The target is an AMP-binding enzyme from an unclassified Nostoc.

Target sequence: MEVEQCLYRHEAVLECAVIAIPHAKRGEVPKAFVTLKEGAQVTEQELIQFCRYQIAAFKCPTTIEFTTLPKTSTGKIQKYLLREKEWVGYEKRIYGG

Starting antibody Fv, numbered sequentially along each chain: VH: QVQLQQPGTELVNPGASLKMSCKTSGYIETWDWVHWVKQTPGQGLEWIGAIDPGEGQISYSQKFKGKATLTTDTSSSTAYMQLSSLTSEDSAVYYCARVLHDSLAYWGQGTSVTVSS VL: QIVLTQSPSSLAVSVGEKVTLSCKSSQSVYDELLGRDDLAWYQQKSGRSPKLLLHWASRQESGVPDRFTGSGSGTDFTLTISSVKAEDLAVYYCQQADDDTITFGGGTKLEIK

Computed backbone of the complex, before any changes:
């Protein structure tokens, strides 16, 4: 939520979602999924650095995937579909749901 | 930049059916859900339903089940709404709209439907 | 079925006055999974399509003047116009969205004296 609010401040960001994903050493790390506005160009590192100027480094996404987001008919982002894809191969869900 | 084009005015007889179009142009990465909204003079906005042109899924407001039928033609980027068994209560402006951030961010100009007596 | 009740139904104010419009929901519109209220505000001028002003209760759309602010959470929401201009003559609607349905409030008509 705080990370998503930060990303939404960037002029290139149309939509975003942040979830916890598996990490071999840290257990879980933040990953952002971002849809860019038409014609916008920004790199993963630029967006991560943009967040680092505004929030604590450990909260910032470790990776950013540029993609479209799965949504309901009313436009609500379906984070569970993103989590299911990222947690393939795990029998117990660490993110608490 | 996203534009939704609708015919402006339709005059129809009671008991007839009317099929109206909503053509999308401008920047959207993919075809996404098209929503339909009715506005009767003096009565505000009523949500009718929505259609996903990709998989063909449809959601209807309970009030409009049996009255409205939503379809699409992906080759022309056009969504359609058909209203059946028209009465004077169906005289209204009908908007199509598209969603961003859980909200109807992009609206057509509306089709003004008059059902003559 | 969520019902949105807007008040007042109409009001008339002078240019420069502060206006507060209410939208009350029959049940919470807070989305716990996404961490935000799924409530929007629209402005509709006569003869035109609705224009989205705010989404997620308080987030301004691009190009919306700063005098339009949203507040509230859960069931009680407010649209505030800090200093009304003549061009603000319109009907204002609130709207909620759940996963697959949308509901509008009845609207508040704002007139300028």
């Amino acid at each position: 939520m705080e990370v998503e609010q930060c990303l939404y401040r960037h002029e290139a960001v149309l939509e975003c979602a942040v979830i916890a994903i598996p990490h071999a050493k840290r257990g879980e790390v933040p990953k952002a999924f971002v849809t860019l506005k038409e014609g916008a160009q920004v790199t993963e590192q630029e967006l991560i650095q943009f967040c680092r100027y505004q929030i604590a480094a450990f909260k910032c996404p470790t990776t950013i995937e540029f993609t479209t987001l799965p949504k309901t008919s009313t436009g609500k982002i379906q984070k569970y579909l993103l989590r299911e894809k990222e947690w393939v191969g795990y029998e117990k869900r660490i993110y608490g749901g | 930049q996203v534009q939704l084009q609708q015919p402006g005015t339709e005059l129809v007889n009671p008991g007839a059916s009317l099929k109206m179009s909503c053509k999308t142009s401008g920047y959207i990465e993919t075809w996404d859900w098209v929503h339909w909204v009715k506005q009767t003079p003096g009565q505000g906005l009523e949500w009718i339903g929505a259609i996903d042109p990709g998989e063909g899924q449809i959601s209807y407001s309970q009030k409009f089940k049996g009255k409205a039928t939503l379809t699409t033609d992906t080759s022309s980027s056009t969504a359609y709404m058909q209203l059946s068994s028209l009465t004077s209560e169906d005289s209204a402006v009908y908007y199509c709209a598209r969603v961003l951030h859980d909200s109807l961010a992009y609206w057509g100009q509306g089709t003004s439907v008059t059902v003559s007596s | 079925q969520i019902v949105l009740t807007q008040s007042p139904s109409s009001l008339a104010v002078s240019v420069g006055e502060k206006v507060t419009l209410s939208c009350k929901s029959s049940q919470s519109v807070y989305d716990e999974l996404l961490g935000r209220d799924d409530l929007a505000w629209y402005q509709q001028k006569s003869g035109r399509s609705p224009k989205l002003l705010l989404h997620w209760a308080s987030r301004q759309e691009s190009g919306v003047p700063d005098r339009f602010t949203g507040s509230g959470s859960g069931t009680d929401f407010t649209l505030t116009i800090s200093s009304v201009k003549a061009e603000d003559l319109a009907v204002y609607y609130c709207q909620q969205a759940d996963d697959d349905t949308i509901t509008f409030g009845g609207g508040t008509k704002l007139e300028i004296k």

Every structure and binding outcome here is a computed prediction, presumably reasonable but not measured.

## Design 1

Problem: Does light D31S reduce the binder's predicted affinity?

Solution: Yes, predicted affinity falls sharply, and the starting design remains the reference. Light Asp31, in CDR-L1, forms a salt bridge with target Lys76. With serine there, the binder cannot be placed reliably on the target. Serine is shorter and neutral, which suggests that negative charge near this lysine matters.

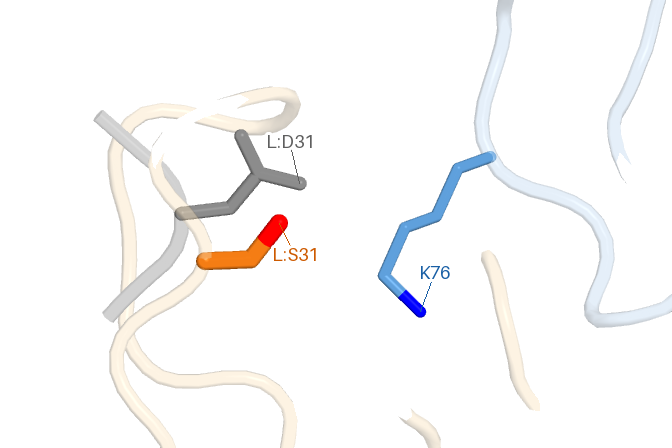
Light D31S near target Lys76, with the old side chain gray, the new one orange and the target blue. Only one of the repeated predictions is pictured each time, with dashes for its possible hydrogen bonds; the text counts only contacts that most of the models share.

## Design 2

Problem: What do heavy H101A and light L34Y do to predicted affinity?

Solution: They are predicted to lower it greatly. Heavy His101, in CDR-H3, rests against target Tyr8 and hydrogen-bonds to the backbone of target Leu14. Light Leu34, in CDR-L1, lies against target Lys76, Ile77 and Lys79. Alanine cannot supply histidine's ring, and tyrosine may crowd its site, but no dependable complex emerges and neither substitution can be singled out.

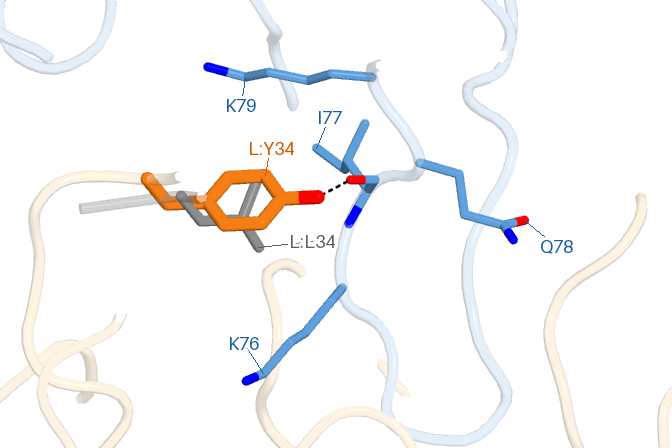
Light L34Y with target Lys76, Ile77, Gln78 and Lys79.

## Design 3

Problem: Is the variant with light D31T and light L34I predicted to be a stronger binder?

Solution: No, it is predicted to be much weaker, and its position on the target is uncertain. Threonine removes the charge that pairs with target Lys76, while isoleucine reshapes the side chain beside target Lys76, Ile77 and Lys79. Design 1 suggests that losing the charge could be enough.

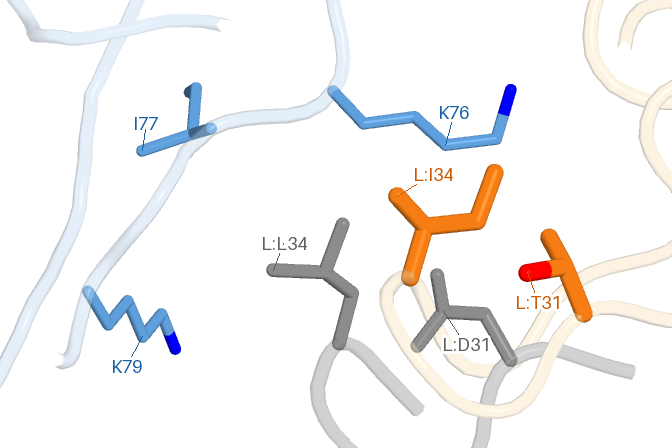
Light L34I and D31T with target Lys76, Ile77 and Lys79.

## Design 4

Problem: What is the expected binding outcome of heavy Y27K with light D38Y?

Solution: Diminished binding is expected. Heavy Tyr27, in CDR-H1, leans on target Lys37 and Glu38, whereas lysine only grazes the latter. In CDR-L1, light Tyr38 still sits against target Lys76 but lacks the aspartate's salt bridge. Either loss could contribute.

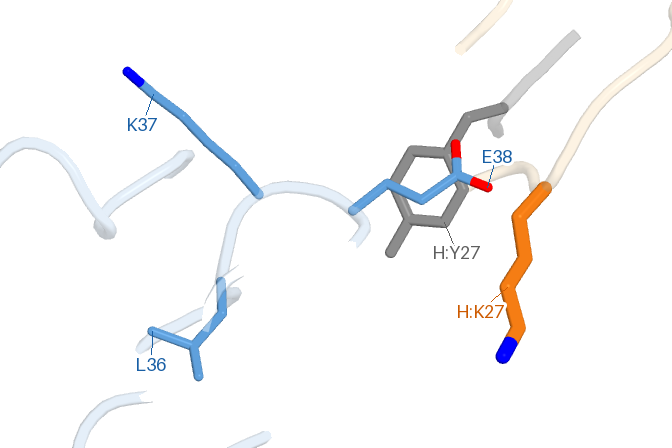
Heavy Y27K with target Leu36, Lys37 and Glu38.

## Design 5

Problem: Do light D31E and light D98L reduce modelled affinity?

Solution: No, modelled affinity seems steady, and the reference stays. Light Glu31 only brushes target Lys76, without the former salt bridge. In CDR-L3, light Leu98 also skims that lysine and loses a backbone hydrogen bond to target Thr74. Light Ala97 gains a backbone hydrogen bond to target Lys76, while light Asp38 loses its packing there and light Asp99 lets go of target Thr72. Keeping the charge at light position 31 may matter more than keeping that particular bridge.

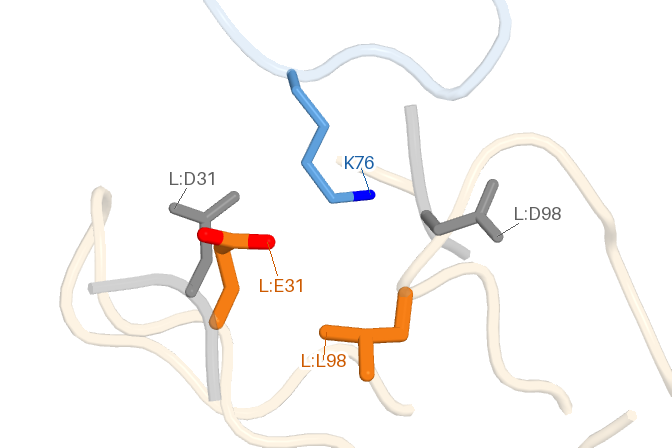
Light D98L and D31E with target Lys76.

## Design 6

Problem: What do light R36F and light A97T do to computed affinity?

Solution: Computed affinity drops steeply. Light Arg36, in CDR-L1, has only glancing contact with target Glu4 and Ile77, and light Ala97, in CDR-L3, fits against target Thr74. Threonine may be too bulky, or phenylalanine may suit the polar surroundings poorly. Without a trustworthy bound structure, the cause stays open.

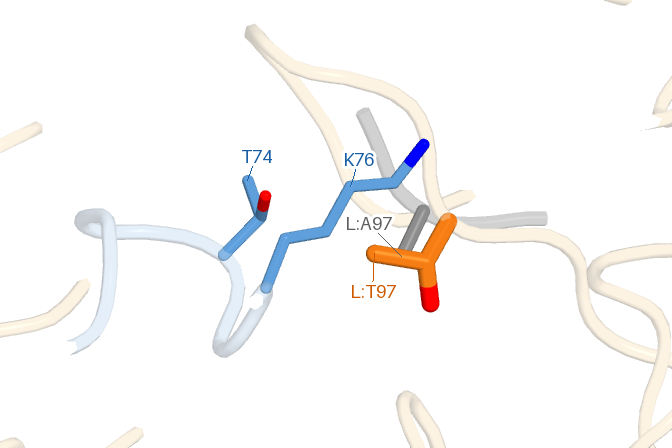
Light A97T with target Thr74 and Lys76.

## Design 7

Problem: Is the heavy S103G variant predicted to bind more strongly?

Solution: No, it is predicted to be weaker. Heavy Ser103, in CDR-H3, just reaches target Thr74, and glycine makes no lasting contact. Heavy Val99 shifts from target Thr74 to Gly75, and heavy Tyr27 loses its packing against target Lys37. Glycine's flexibility may unsettle a loop that serine helps to shape.

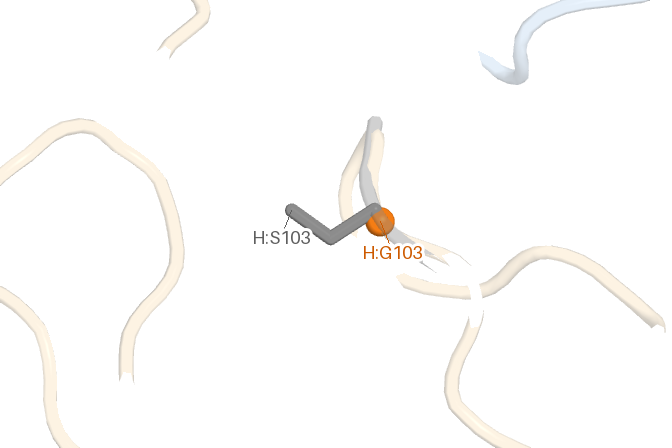
Heavy S103G, with no target residue near enough to draw.

## Design 8

Problem: What binding outcome is expected from heavy W33G with light D99E?

Solution: Binding is expected to weaken. Heavy Trp33, in CDR-H1, covers target Ser73, a contact that glycine loses. In CDR-L3, light Glu99 still meets target Thr72 but lacks the aspartate's backbone hydrogen bonds to target Thr72 and Thr74 and its salt bridge to target Lys76. Other heavy-chain contacts slip too, and a new hydrogen bond from heavy Ser59 to target Ser73 apparently cannot compensate. Both the missing ring and the longer acid are plausible causes.

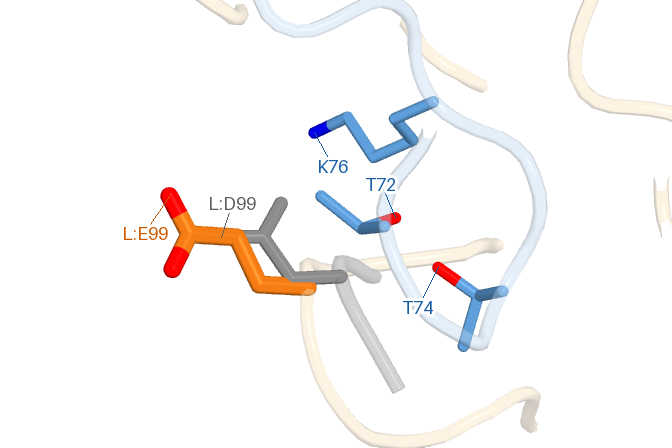
Light D99E with target Thr72, Thr74 and Lys76.

## Design 9

Problem: Do heavy D102S and light D98Q reduce predicted affinity?

Solution: Yes, predicted affinity decreases greatly, and no convincing binding position is found. Heavy Asp102, in CDR-H3, lies against target Lys76 and hydrogen-bonds to its backbone, while the backbone of light Asp98 bonds to target Thr74. Design 5 tolerates losing light Asp98, so suspicion falls on the heavy substitution, although it is not tested alone.

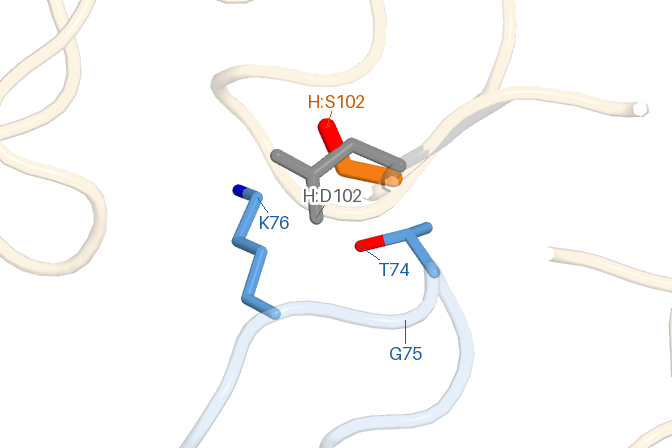
Heavy D102S with target Thr74, Gly75 and Lys76.

## Design 10

Problem: What do light W56I and light R59L do to modelled affinity?

Solution: They lower modelled affinity by a wide margin. Both sit in CDR-L2, where light Trp56 presses against target Tyr8 and light Arg59 hydrogen-bonds to that tyrosine's backbone. The replacements offer neither a broad aromatic face nor a side-chain hydrogen-bond donor, which may explain why no reliable complex forms.

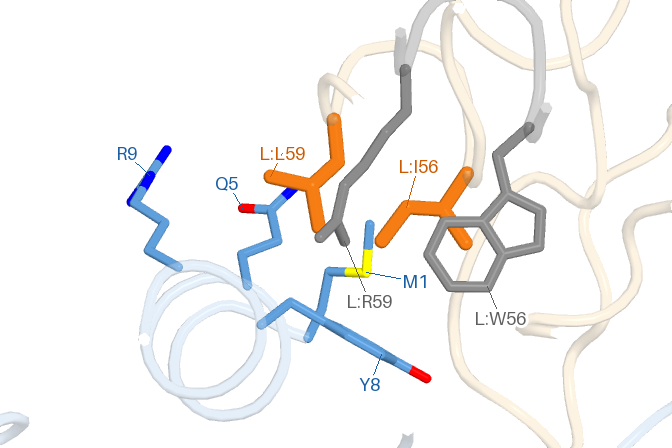
Light R59L and W56I with target Met1, Gln5, Tyr8 and Arg9.

## Design 11

Problem: Is the light L34N variant predicted to be a stronger binder?

Solution: Yes, it is predicted to be stronger, and it becomes the reference. The leucine lies against target Lys76, Ile77 and Lys79, whereas asparagine lightly touches target Met1, Glu4, Ile77 and Lys79. Light Ala97 gains a backbone hydrogen bond to target Lys76, although that lysine loses its packing with light Asp38 and its salt bridge with light Asp99. A small polar amide may suit this charged patch better than leucine, but the contacts alone do not establish why.

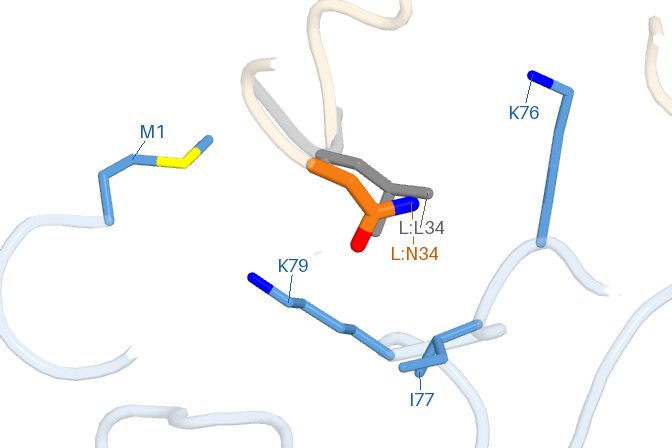
Light L34N with target Met1, Lys76, Ile77 and Lys79.

## Design 12

Problem: What is the expected binding outcome of heavy E29L with heavy W31N?

Solution: Improved binding is expected, and both substitutions join light L34N in the reference. In CDR-H1, heavy Glu29 rests on target Thr35, while leucine only grazes target Thr68. Heavy position 31 has no persistent target contact before or after. These contacts do not explain the gain.

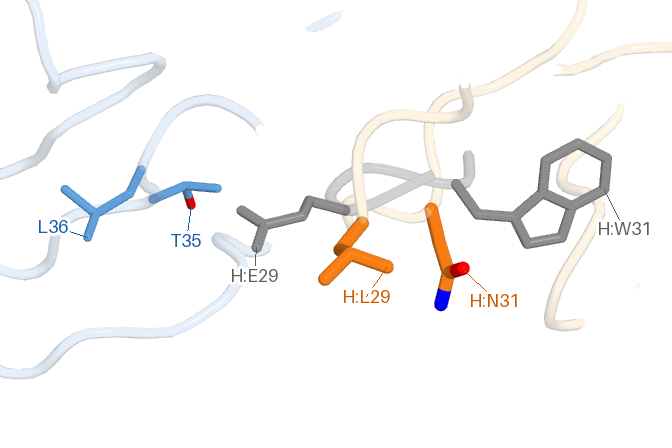
Heavy E29L and W31N with target Thr35 and Leu36.

## Design 13

Problem: Do heavy D32T and light G35P reduce computed affinity?

Solution: No, computed affinity seems steady, and neither is kept. Heavy Asp32, in CDR-H1, has no stable contact in the current reference, and threonine just reaches target Lys71. In CDR-L1, light Pro35 settles against target Met1, which glycine only brushes. Heavy Leu29 also meets target Leu14, and heavy Asn31 hydrogen-bonds to target Lys71 and the backbone of target Leu69. Added contacts evidently need not improve predicted binding.

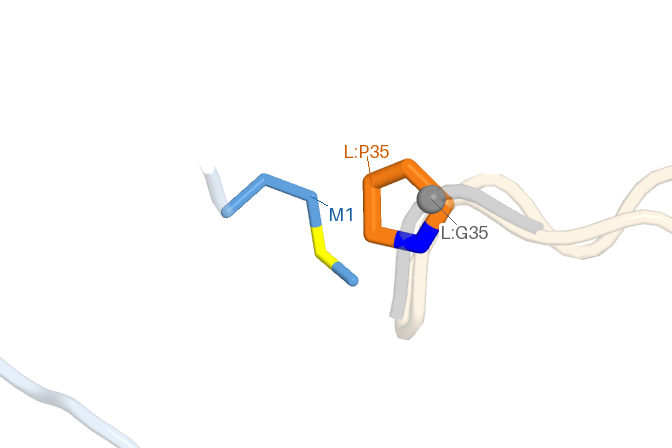
Light G35P with target Met1.

## Design 14

Problem: What do light D99S and light D100Q do to predicted affinity?

Solution: Nothing meaningful; predicted affinity holds, and the reference is unchanged. Light Ser99 keeps the packing against target Thr72 and the backbone hydrogen bonds to target Thr72 and Thr74. Light Gln100, like the aspartate, skims target Ser73 and Thr74. This part of CDR-L3 seems to rely more on its backbone than on charge.

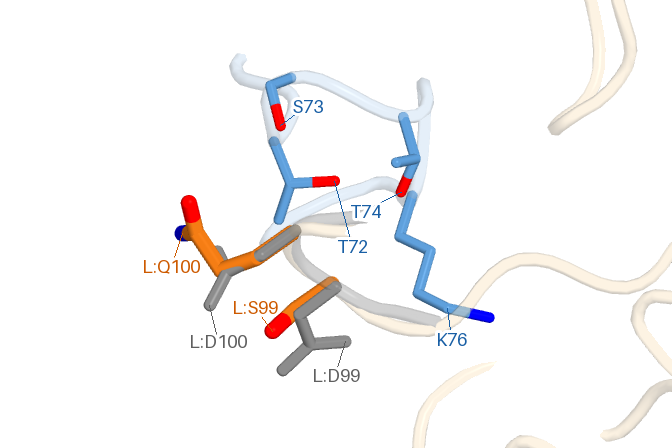
Light D99S and D100Q with target Thr72, Ser73, Thr74 and Lys76.

## Design 15

Problem: Is the variant with heavy S59I and light D31N predicted to bind more strongly?

Solution: No, it is predicted to be far weaker. Heavy position 59, in CDR-H2, has marginal contact with target Ser73 either way. Light Asn31 loses the salt bridge to target Lys76 and scarcely reaches it. Among other shifts, light Arg36 gains a salt bridge to target Glu4, and light Asn34 loses the hydrogen bond it now makes in the reference to the backbone of target Ile77. Asparagine resembles aspartate without the charge, so the result fits Design 1, although the isoleucine may contribute.

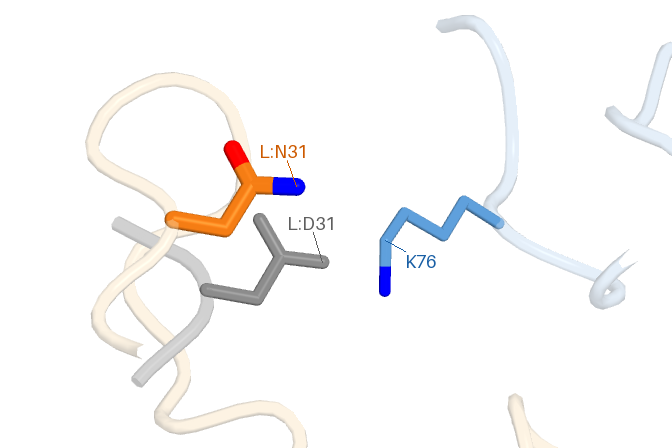
Light D31N with target Lys76.

## Design 16

Problem: What binding outcome is expected from heavy D102E with light L33D?

Solution: Binding is expected to improve, and this design becomes the reference. Heavy Glu102 gives up the aspartate's hydrogen bond to the backbone of target Lys76 but lies along both target Gly75 and Lys76. In CDR-L1, light Asp33 only grazes target Lys79, as leucine does. Target Lys76 regains its salt bridge with light Asp99, trades its bridge with light Asp31 for packing, and loses its hydrogen bond with light Ala97. Longer reach and extra negative charge near the lysines may help, but their shares cannot be separated.

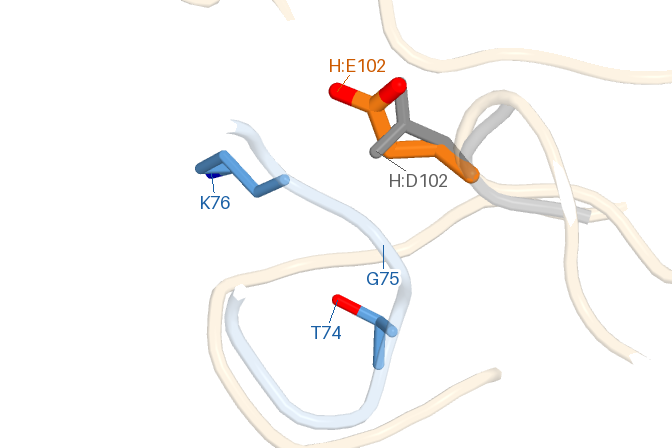
Heavy D102E with target Thr74, Gly75 and Lys76.

## What the predictions favor

Design 16 is the best overall, with a confidently modelled interface and far better predicted binding than the start. It carries heavy E29L, W31N and D102E, and light L33D and L34N.

Final sequence: VH: QVQLQQPGTELVNPGASLKMSCKTSGYILTNDWVHWVKQTPGQGLEWIGAIDPGEGQISYSQKFKGKATLTTDTSSSTAYMQLSSLTSEDSAVYYCARVLHESLAYWGQGTSVTVSS VL: QIVLTQSPSSLAVSVGEKVTLSCKSSQSVYDEDNGRDDLAWYQQKSGRSPKLLLHWASRQESGVPDRFTGSGSGTDFTLTISSVKAEDLAVYYCQQADDDTITFGGGTKLEIK

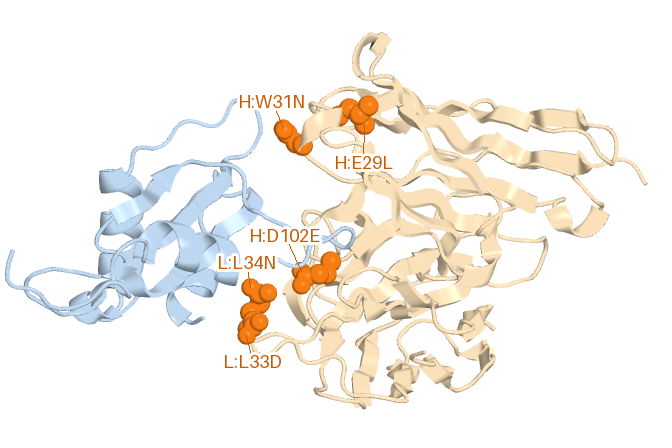
The final complex, with the target pale blue, the binder pale orange and side chains that differ from the start as orange spheres.

The predictions favor a binder that surrounds the target loop from Lys71 to Ile77, with acids around target Lys76. The clearest case is light position 31, where every design with a neutral residue fares far worse and the one with glutamate holds steady. Paired substitutions also support keeping light Asp38 and an acid at heavy position 102. Nearby, asparagine is favored over leucine at light position 34.

Target Thr72, Ser73 and Thr74 are held by heavy Trp33, His35 and Val99, the small light Ala97, and the backbone of light positions 98 and 99, where charge appears dispensable. Target Tyr8 and Leu14 form a second patch, met by the rings of heavy His101 and light Trp56, the hydrophobic heavy Leu100 and a hydrogen bond from light Arg59.

The predictions argue against neutralizing light position 31 or placing glycine at heavy position 103. Less certainly, because the evidence comes from pairs, they disfavor enlarging light Ala97, removing the acids at light position 38 and heavy position 102, and stripping away the rings that meet target Tyr8 and Ser73.